# Editing a minibinder against a putative flagellar protein

The target, a putative flagellar protein from Treponema pallidum: MRTHSAPRETQTRRTTRGIAQRESAHAVYAELGRLRALSADKQPVSVIITPLLQYPAADHALYEELVQKKEQLRRASLAWCAQHTAQELHMLGPEQLKIALRDALNTQLSLGRVTHVFLEEFIILF

The starting 65-residue binder: MSIKEIIFNLIEIYSEVGDEDSVKALKKFVKEMAESTKDEKLKKALYQLLDYFDNGPYVAIPVNN

Predicted structure:
Amino acid sequence: MRTHSAPRETQTRRTTRGIAQRESAHAVYAELGRLRALSADKQPVSVIITPLLQYPAADHALYEELVQKKEQLRRASLAWCAQHTAQELHMLGPEQLKIALRDALNTQLSLGRVTHVFLEEFIILF
Amino acid sequence: MSIKEIIFNLIEIYSEVGDEDSVKALKKFVKEMAESTKDEKLKKALYQLLDYFDNGPYVAIPVNN
């Protein structure tokens, strides 16, 4: 069962996978699911994105906030994509895109911070 | 059905299959479709989709022209 070739990001509807599950300092919130975003282009470009949110495993308050704000976080992800043209998203490259999305999502949180975003999917349909 | 709709549907099927044999069958089906179609835009999109299946998670697929 191979994930996508990206390191330990998962494409399946499973809980956290591709990341070693022995006692870990971090956990992954994977319930945002697949998002069908539109770019900022004059003729909007479809973007399929599935973000996975890594957070400190011991931060139970943050976990509850992530659960409570699931739809808010989905909307913020869509809004973030809509602030960029397809060319801008492409030119960021995978690492900067993940950092920028993490920072945008962290503006929505009060009880803690997501430490990393992984992408199970990032597909531009241009 | 547009190329975009075809690609969306195949991505959704890919996400829904849970076992290795079904994924392999889907990849074979997509490859055969890419090889047989006379629509060069669809052919290119299907090959990019196969690359995503093998090497994702990042891909850009031309679906509009």
């Amino acid at each position: 069962m191979r994930t996508h070739s990206a390191p330990r990001e998962t494409q399946t509807r499973r809980t956290t996978r591709g990341i070693a599950q022995r006692e870990s300092a971090h956990a992954v919130y994977a319930e945002l699911g697949r998002l069908r975003a539109l770019s900022a282009d004059k003729q909007p470009v479809s973007v399929i994105i599935t973000p996975l949110l890594q957070y400190p495993a011991a931060d139970h308050a943050l976990y509850e906030e992530l659960v409570q704000k699931k739809e808010q976080l989905r909307r913020a992800s869509l809004a973030w994509c809509a602030q960029h043209t397809a060319q801008e998203l492409h030119m960021l490259g995978p690492e900067q895109l993940k950092i920028a999305l993490r920072d945008a999502l962290n503006t929505q949180l009060s009880l803690g911070r997501v430490t990393h975003v992984f992408l199970e999917e990032f597909i531009i349909l241009f | 059905m547009s190329i975009k709709e075809i690609i969306f549907n195949l991505i959704e099927i890919y996400s829904e299959v849970g076992d290795e044999d079904s994924v392999k069958a889907l990849k074979k089906f997509v490859k055969e479709m890419a090889e047989s179609t006379k629509d060069e835009k669809l052919k290119k999109a299907l090959y990019q989709l196969l690359d995503y299946f093998d090497n994702g998670p990042y891909v850009a697929i031309p679906v509009n022209n």

The site centers on the target strand running from Leu119 to Phe126, which pairs with binder residues 57 to 64 through backbone hydrogen bonds. The binder's first helix lies against target Arg34, Arg36, Ser46 and Ile48. All structures and binding effects here are computed estimates, untested by experiment. Each variant is compared with the template, the best design so far.

## P57R

What does arginine do in the loop leading into the binder's strand?

The modelled interaction gets much weaker. Pro57 rests against target Leu119 and Glu121 and forms a backbone hydrogen bond with Phe122, whereas the variant cannot be placed reliably. Proline's rigid ring may set up the backbone for strand pairing.

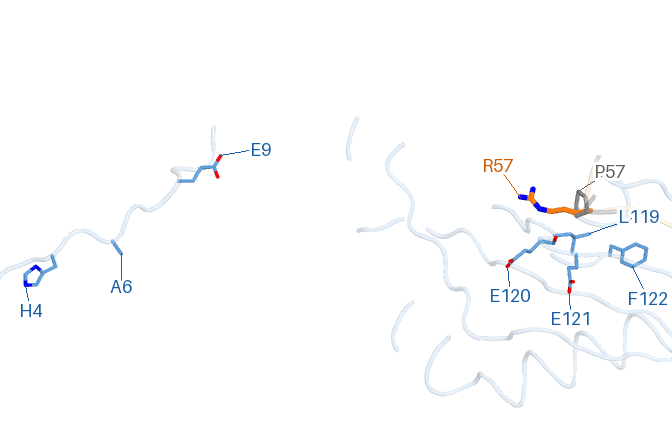
P57R near target Leu119, Glu121 and Phe122, with the old side chain gray, the new one orange and target residues blue. The close-ups each come from a single predicted structure, whose polar contacts are dashed; the discussion ignores those that don't recur across predictions.

## V17L + P62N

How does the binder fare with leucine at loop position 17 and asparagine in its strand?

The modelled interaction gets stronger. Residue 17 has no consistent target contact in either form, and Asn62 only grazes target Phe126, which Pro62 lay against. These contacts do not explain the gain, though removing proline may relax the strand. Both edits enter the template.

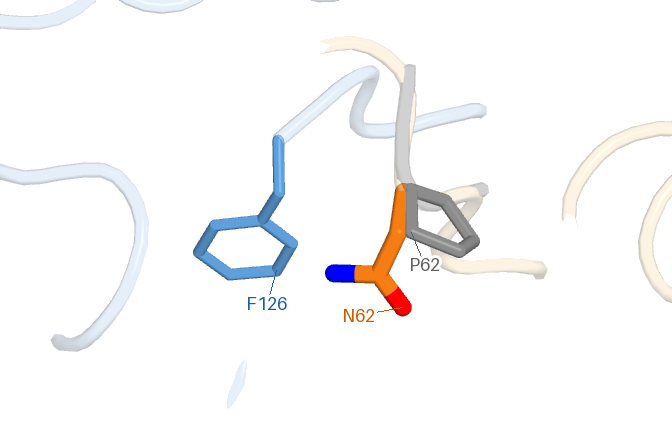
P62N beside target Phe126.

## K4E

What follows from reversing a charge early in the first helix?

This edit is predicted to be helpful. Like Lys4, Glu4 hydrogen-bonds to target Ser46, but it adds a salt bridge with Arg36 and contact with Leu125. A negative charge probably suits the neighboring arginine better than a positive one. The template takes on K4E.

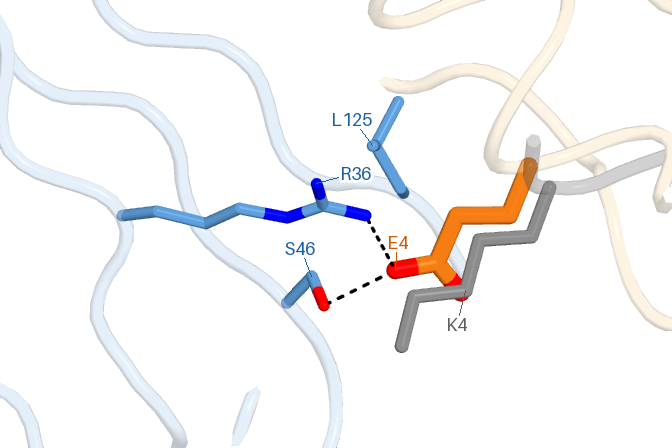
K4E with target Arg36, Ser46 and Leu125.

## I11L + A60Q

Can the binder take leucine in its first helix and glutamine in its strand?

The pair is predicted to be harmful and is dropped. Leu11 keeps the contact with target Ile123 and adds a hydrogen bond to Arg34 involving backbone. Gln60 meets Phe126 as alanine did, and binder Tyr52 gains a hydrogen bond to target Glu121. The contacts leave the loss unexplained.

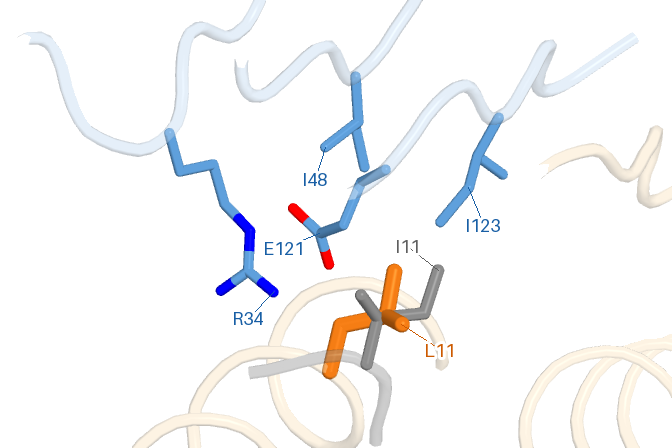
I11L among target Arg34, Ile48, Glu121 and Ile123.

## E4A + E5Q + N65S

What if two helix glutamates become neutral and the last residue becomes serine?

The modelled interaction weakens sharply, so the template stands. No dependable binding arrangement emerges. Alanine cannot reproduce Glu4's bonds to target Arg36 and Ser46, a plausible cause, since Glu5 had no regular contact and Asn65 only brushed Phe126. Still, no edit is isolated.

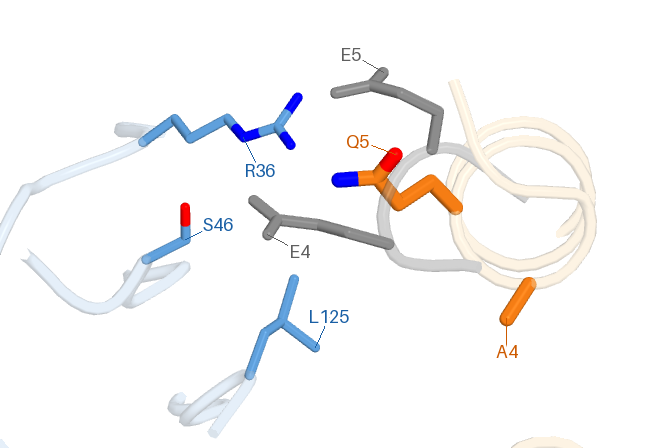
E4A + E5Q laid onto the earlier design's pose, near target Arg36, Ser46 and Leu125.

## Y58L + I61L

How do two leucines serve in the binder's strand?

They are predicted to be very harmful and are discarded. Leu58 retains target Pro94 and Phe122 but loses Leu119, perhaps lacking the reach of tyrosine's ring. Leu61 keeps isoleucine's contacts with Ile123 and Leu125 and its backbone bonds, although leucine generally favors strands less. Either edit could be responsible.

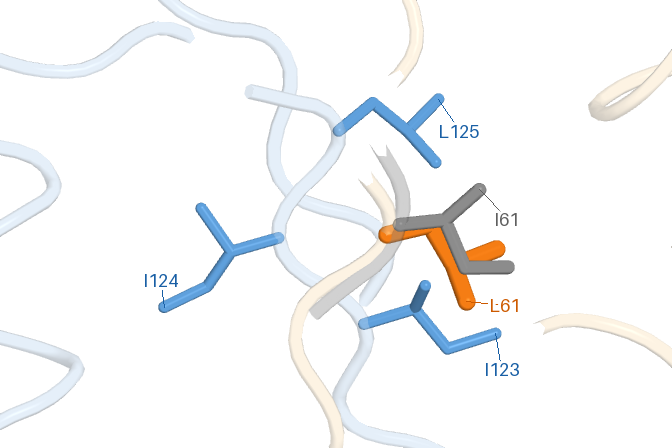
I61L with target Ile123, Ile124 and Leu125.

## I61V + V63L

What happens when binder residue 61 shrinks and residue 63 grows?

The modelled interaction becomes far weaker, and neither edit is kept. In the template, both side chains lie against target Leu125 while their backbones bond to the target strand. The variant's placement is uncertain, suggesting that bulk cannot simply be shifted between them.

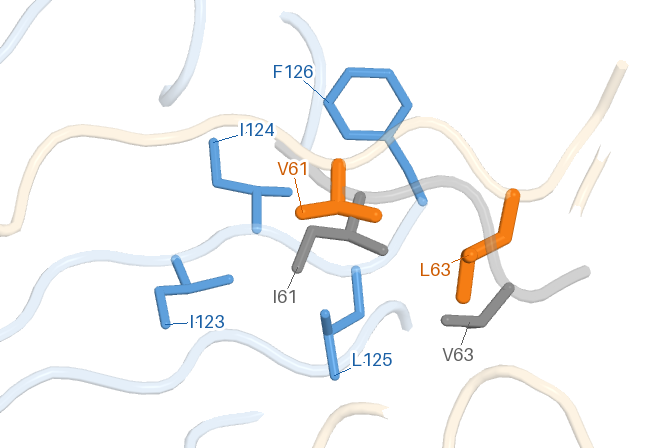
I61V + V63L along target residues Ile123 to Phe126.

## E12D

Does a shorter acid in the first helix make a difference?

The edit is predicted to be harmless, with no real gain. Glu12 scarcely reaches target Arg34, while Asp12 forms a salt bridge with it. The cost of shedding water may offset that pairing. The template keeps Glu12.

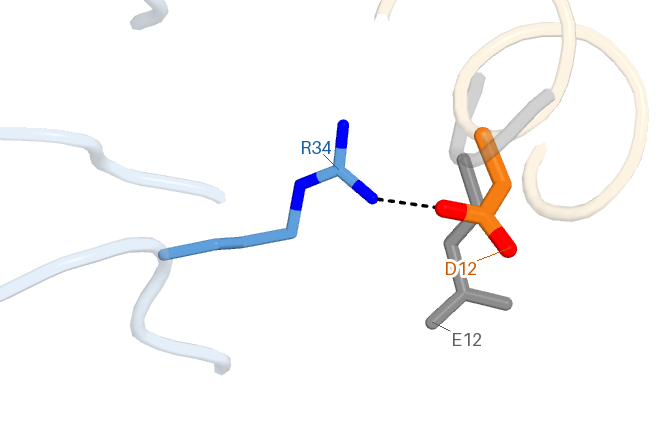
E12D beside target Arg34.

## S15A

What comes of removing the hydroxyl at binder position 15?

The modelled interaction is about unchanged. Ser15's hydrogen bond to target Arg34 disappears, and alanine only skims Arg34 and Glu121. That bond seems to contribute little, or alanine's preference for helices compensates. The template stays as it is.

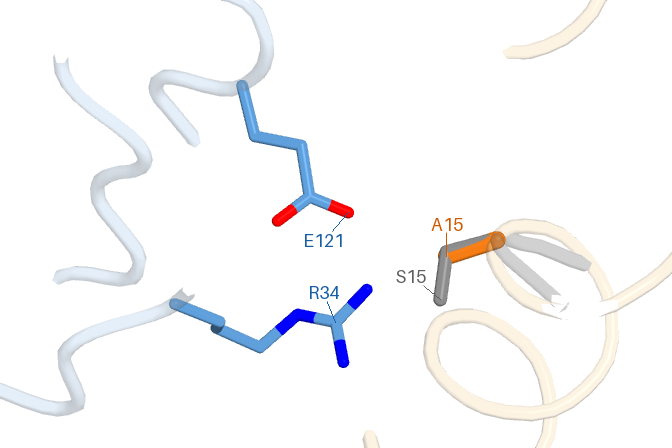
S15A near target Arg34 and Glu121.

## I11L + N62D

How does Leu11 fare alongside an acid in the binder's strand?

The combination is predicted to be strongly harmful and is set aside. Leu11 again contacts target Ile123 and bonds with Arg34, while Asp62, like asparagine, hardly meets Phe126. The contacts offer no explanation. Both Leu11 variants lose ground, hinting that isoleucine's shape matters, but each carries another edit.

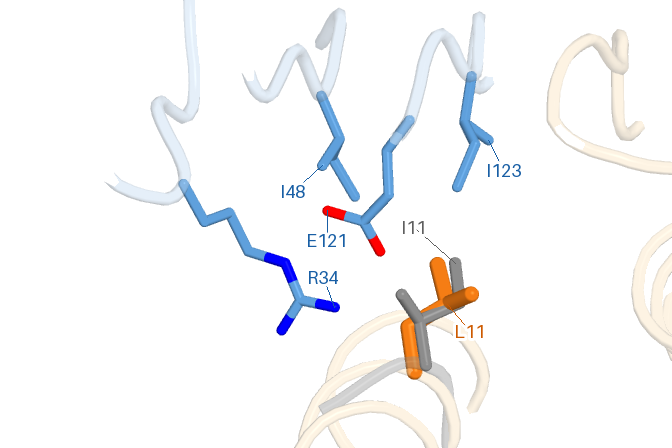
I11L with target Arg34, Ile48, Glu121 and Ile123.

## A60F

What does an aromatic ring do in the middle of the binder's strand?

The modelled interaction gets weaker, so Ala60 stays. Alanine contacts target Phe126; phenylalanine also reaches His90 and Ile124, and binder Asn62 and Val63 settle against Phe126. Extra contact evidently need not help. Together with the Gln60 variant, this suggests that larger side chains fit poorly here.

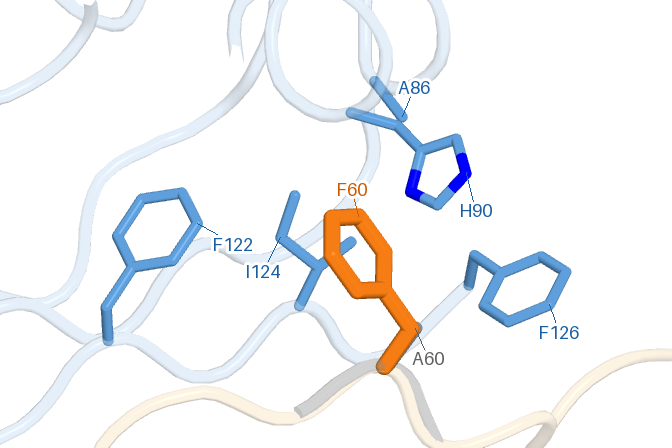
A60F near target His90, Ile124 and Phe126.

## I11F + S15E

What if the first helix gains both a ring and an acid?

Predicted binding becomes much weaker, and both edits are dropped. Phe11 extends beyond target Ile123 to Arg34, Ile48 and Glu121. Glu15 leans on Arg34 without serine's hydrogen bond and sits close to the like-charged Glu121. Crowding, repulsion or both could account for the loss.

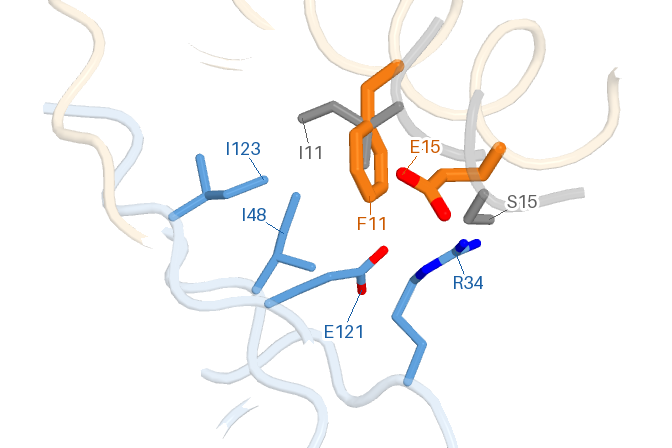
I11F + S15E among target Arg34, Ile48, Glu121 and Ile123.

## E5I + I61V

How does Val61 fare with a hydrophobic residue at helix position 5?

The pair is predicted to be very harmful and is not retained. Residue 5 makes no lasting target contact either way. Val61 keeps its backbone bonds and target Leu125 but loses Ile123, while binder Tyr52 gains a hydrogen bond to Glu121. Every variant replacing Ile61 does badly, suggesting that its length and branching both matter, though it never changes alone.

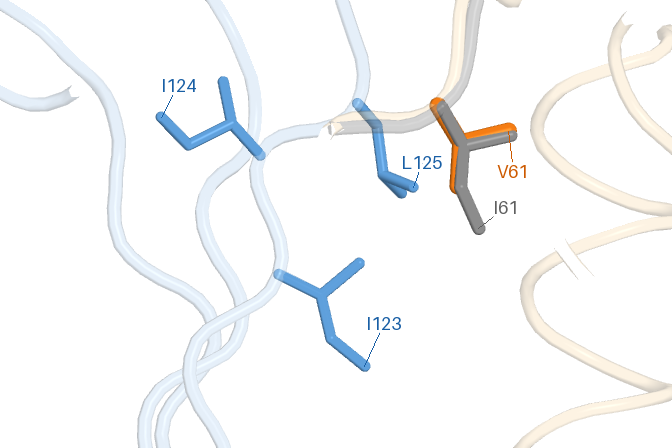
I61V with target Ile123, Ile124 and Leu125.

## E12R + Y52M + A60F

What results from combining Phe60 with edits in the first and third helices?

The modelled interaction weakens greatly, leaving the template in place. Arg12 grazes target Arg34 as glutamate did, Met52 takes over tyrosine's contact with Ile123, and Phe60 again adds His90 and Ile124. The loss exceeds that of A60F alone, so positive charge near Arg34 or the missing tyrosine ring may add a cost.

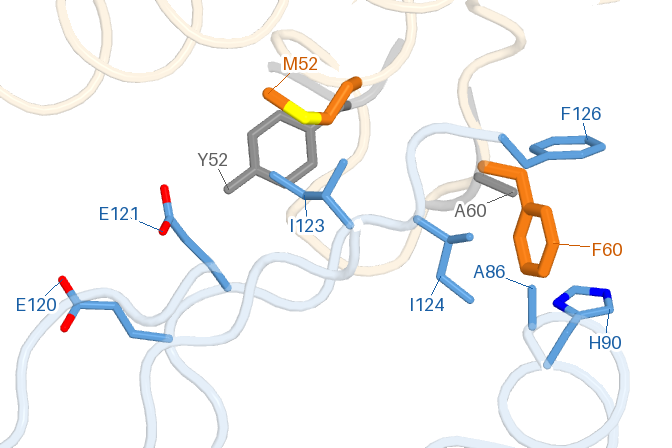
A60F + Y52M near target His90, Glu121, Ile123, Ile124 and Phe126.

## E4N + E5K + Y58H

What if the helix trades two acids for an amide and a base, and the strand takes histidine?

These edits are predicted to be severely harmful and are discarded. The model finds no convincing placement. Asn4 lacks the charge to pair with target Arg36, Lys5 could repel it, and histidine is smaller and more polar than the tyrosine covering Pro94, Leu119 and Phe122. Their shares cannot be separated.

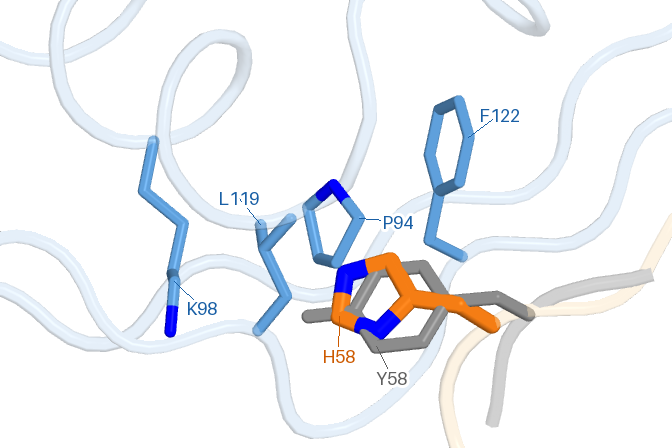
Y58H near target Pro94, Lys98, Leu119 and Phe122.

## S15A + K38D + V59A

How do alanines in the helix and strand combine with a charge reversal in a loop?

The modelled interaction gets stronger, and all three edits join the template. Ala15 again gives up the hydrogen bond to target Arg34, and residue 38 has no persistent target contact. Ala59 preserves valine's backbone bonds to Phe122 and Ile124 and its contact with Ile123, while binder Ile61 loses Leu125. Since S15A alone was neutral, K38D or V59A probably contributes, but the contacts do not show how.

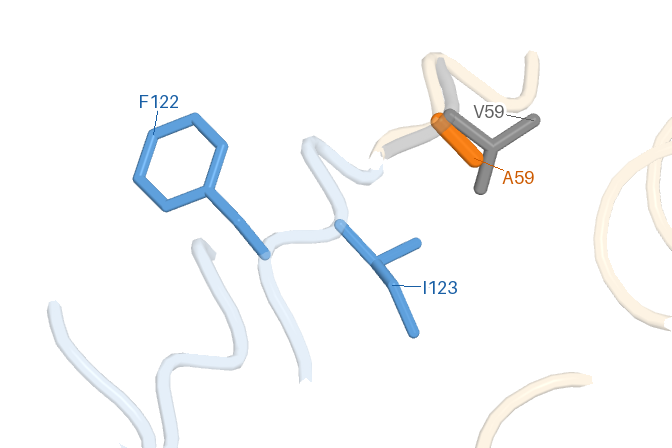
V59A beside target Phe122 and Ile123.

## What the target wants

The best design carries K4E + S15A + V17L + K38D + V59A + P62N and is predicted to bind far better than the start, with a confidently modelled interface.

Its sequence: MSIEEIIFNLIEIYAELGDEDSVKALKKFVKEMAESTDDEKLKKALYQLLDYFDNGPYAAINVNN

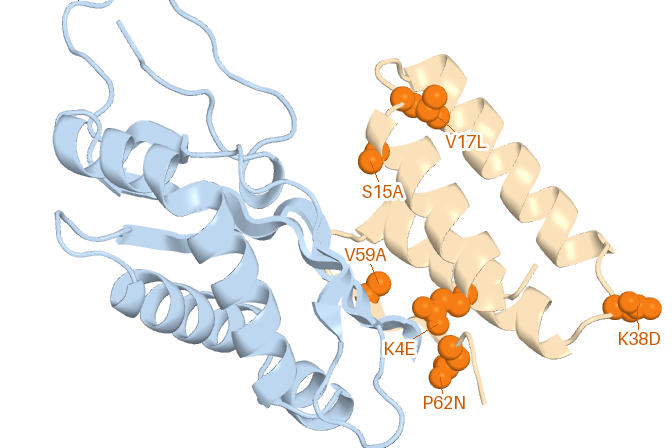
The final complex, with the target pale blue, the binder pale orange and side chains that differ from the start as orange spheres.

The predictions favor a binder whose residues 57, 59, 61, 63 and 64 bond to the backbone of target Phe122, Ile124 and Phe126. The clearest side-chain preferences, each tested alone, are proline at 57, small alanine at 60 and glutamate at 4, facing target Arg36. In the final model, binder Glu5 also forms a salt bridge with that arginine.

Combined edits more tentatively favor Tyr58 over target Pro94, Leu119 and Phe122, Val63 against Leu125, and Ile11, Tyr52 and Ile61 around Ile123, where Ala59 also fits. Binder Phe8 covers target Arg34, Arg36 and Ile48 but is never varied.

The models argue against bulk at binder positions 11 and 60, an acid at 15 near target Glu121, loss of the charge at 4, and even conservative swaps of Ile61. Polar bonds to target Arg34 appear optional, and added contacts alone do not promise stronger predicted binding.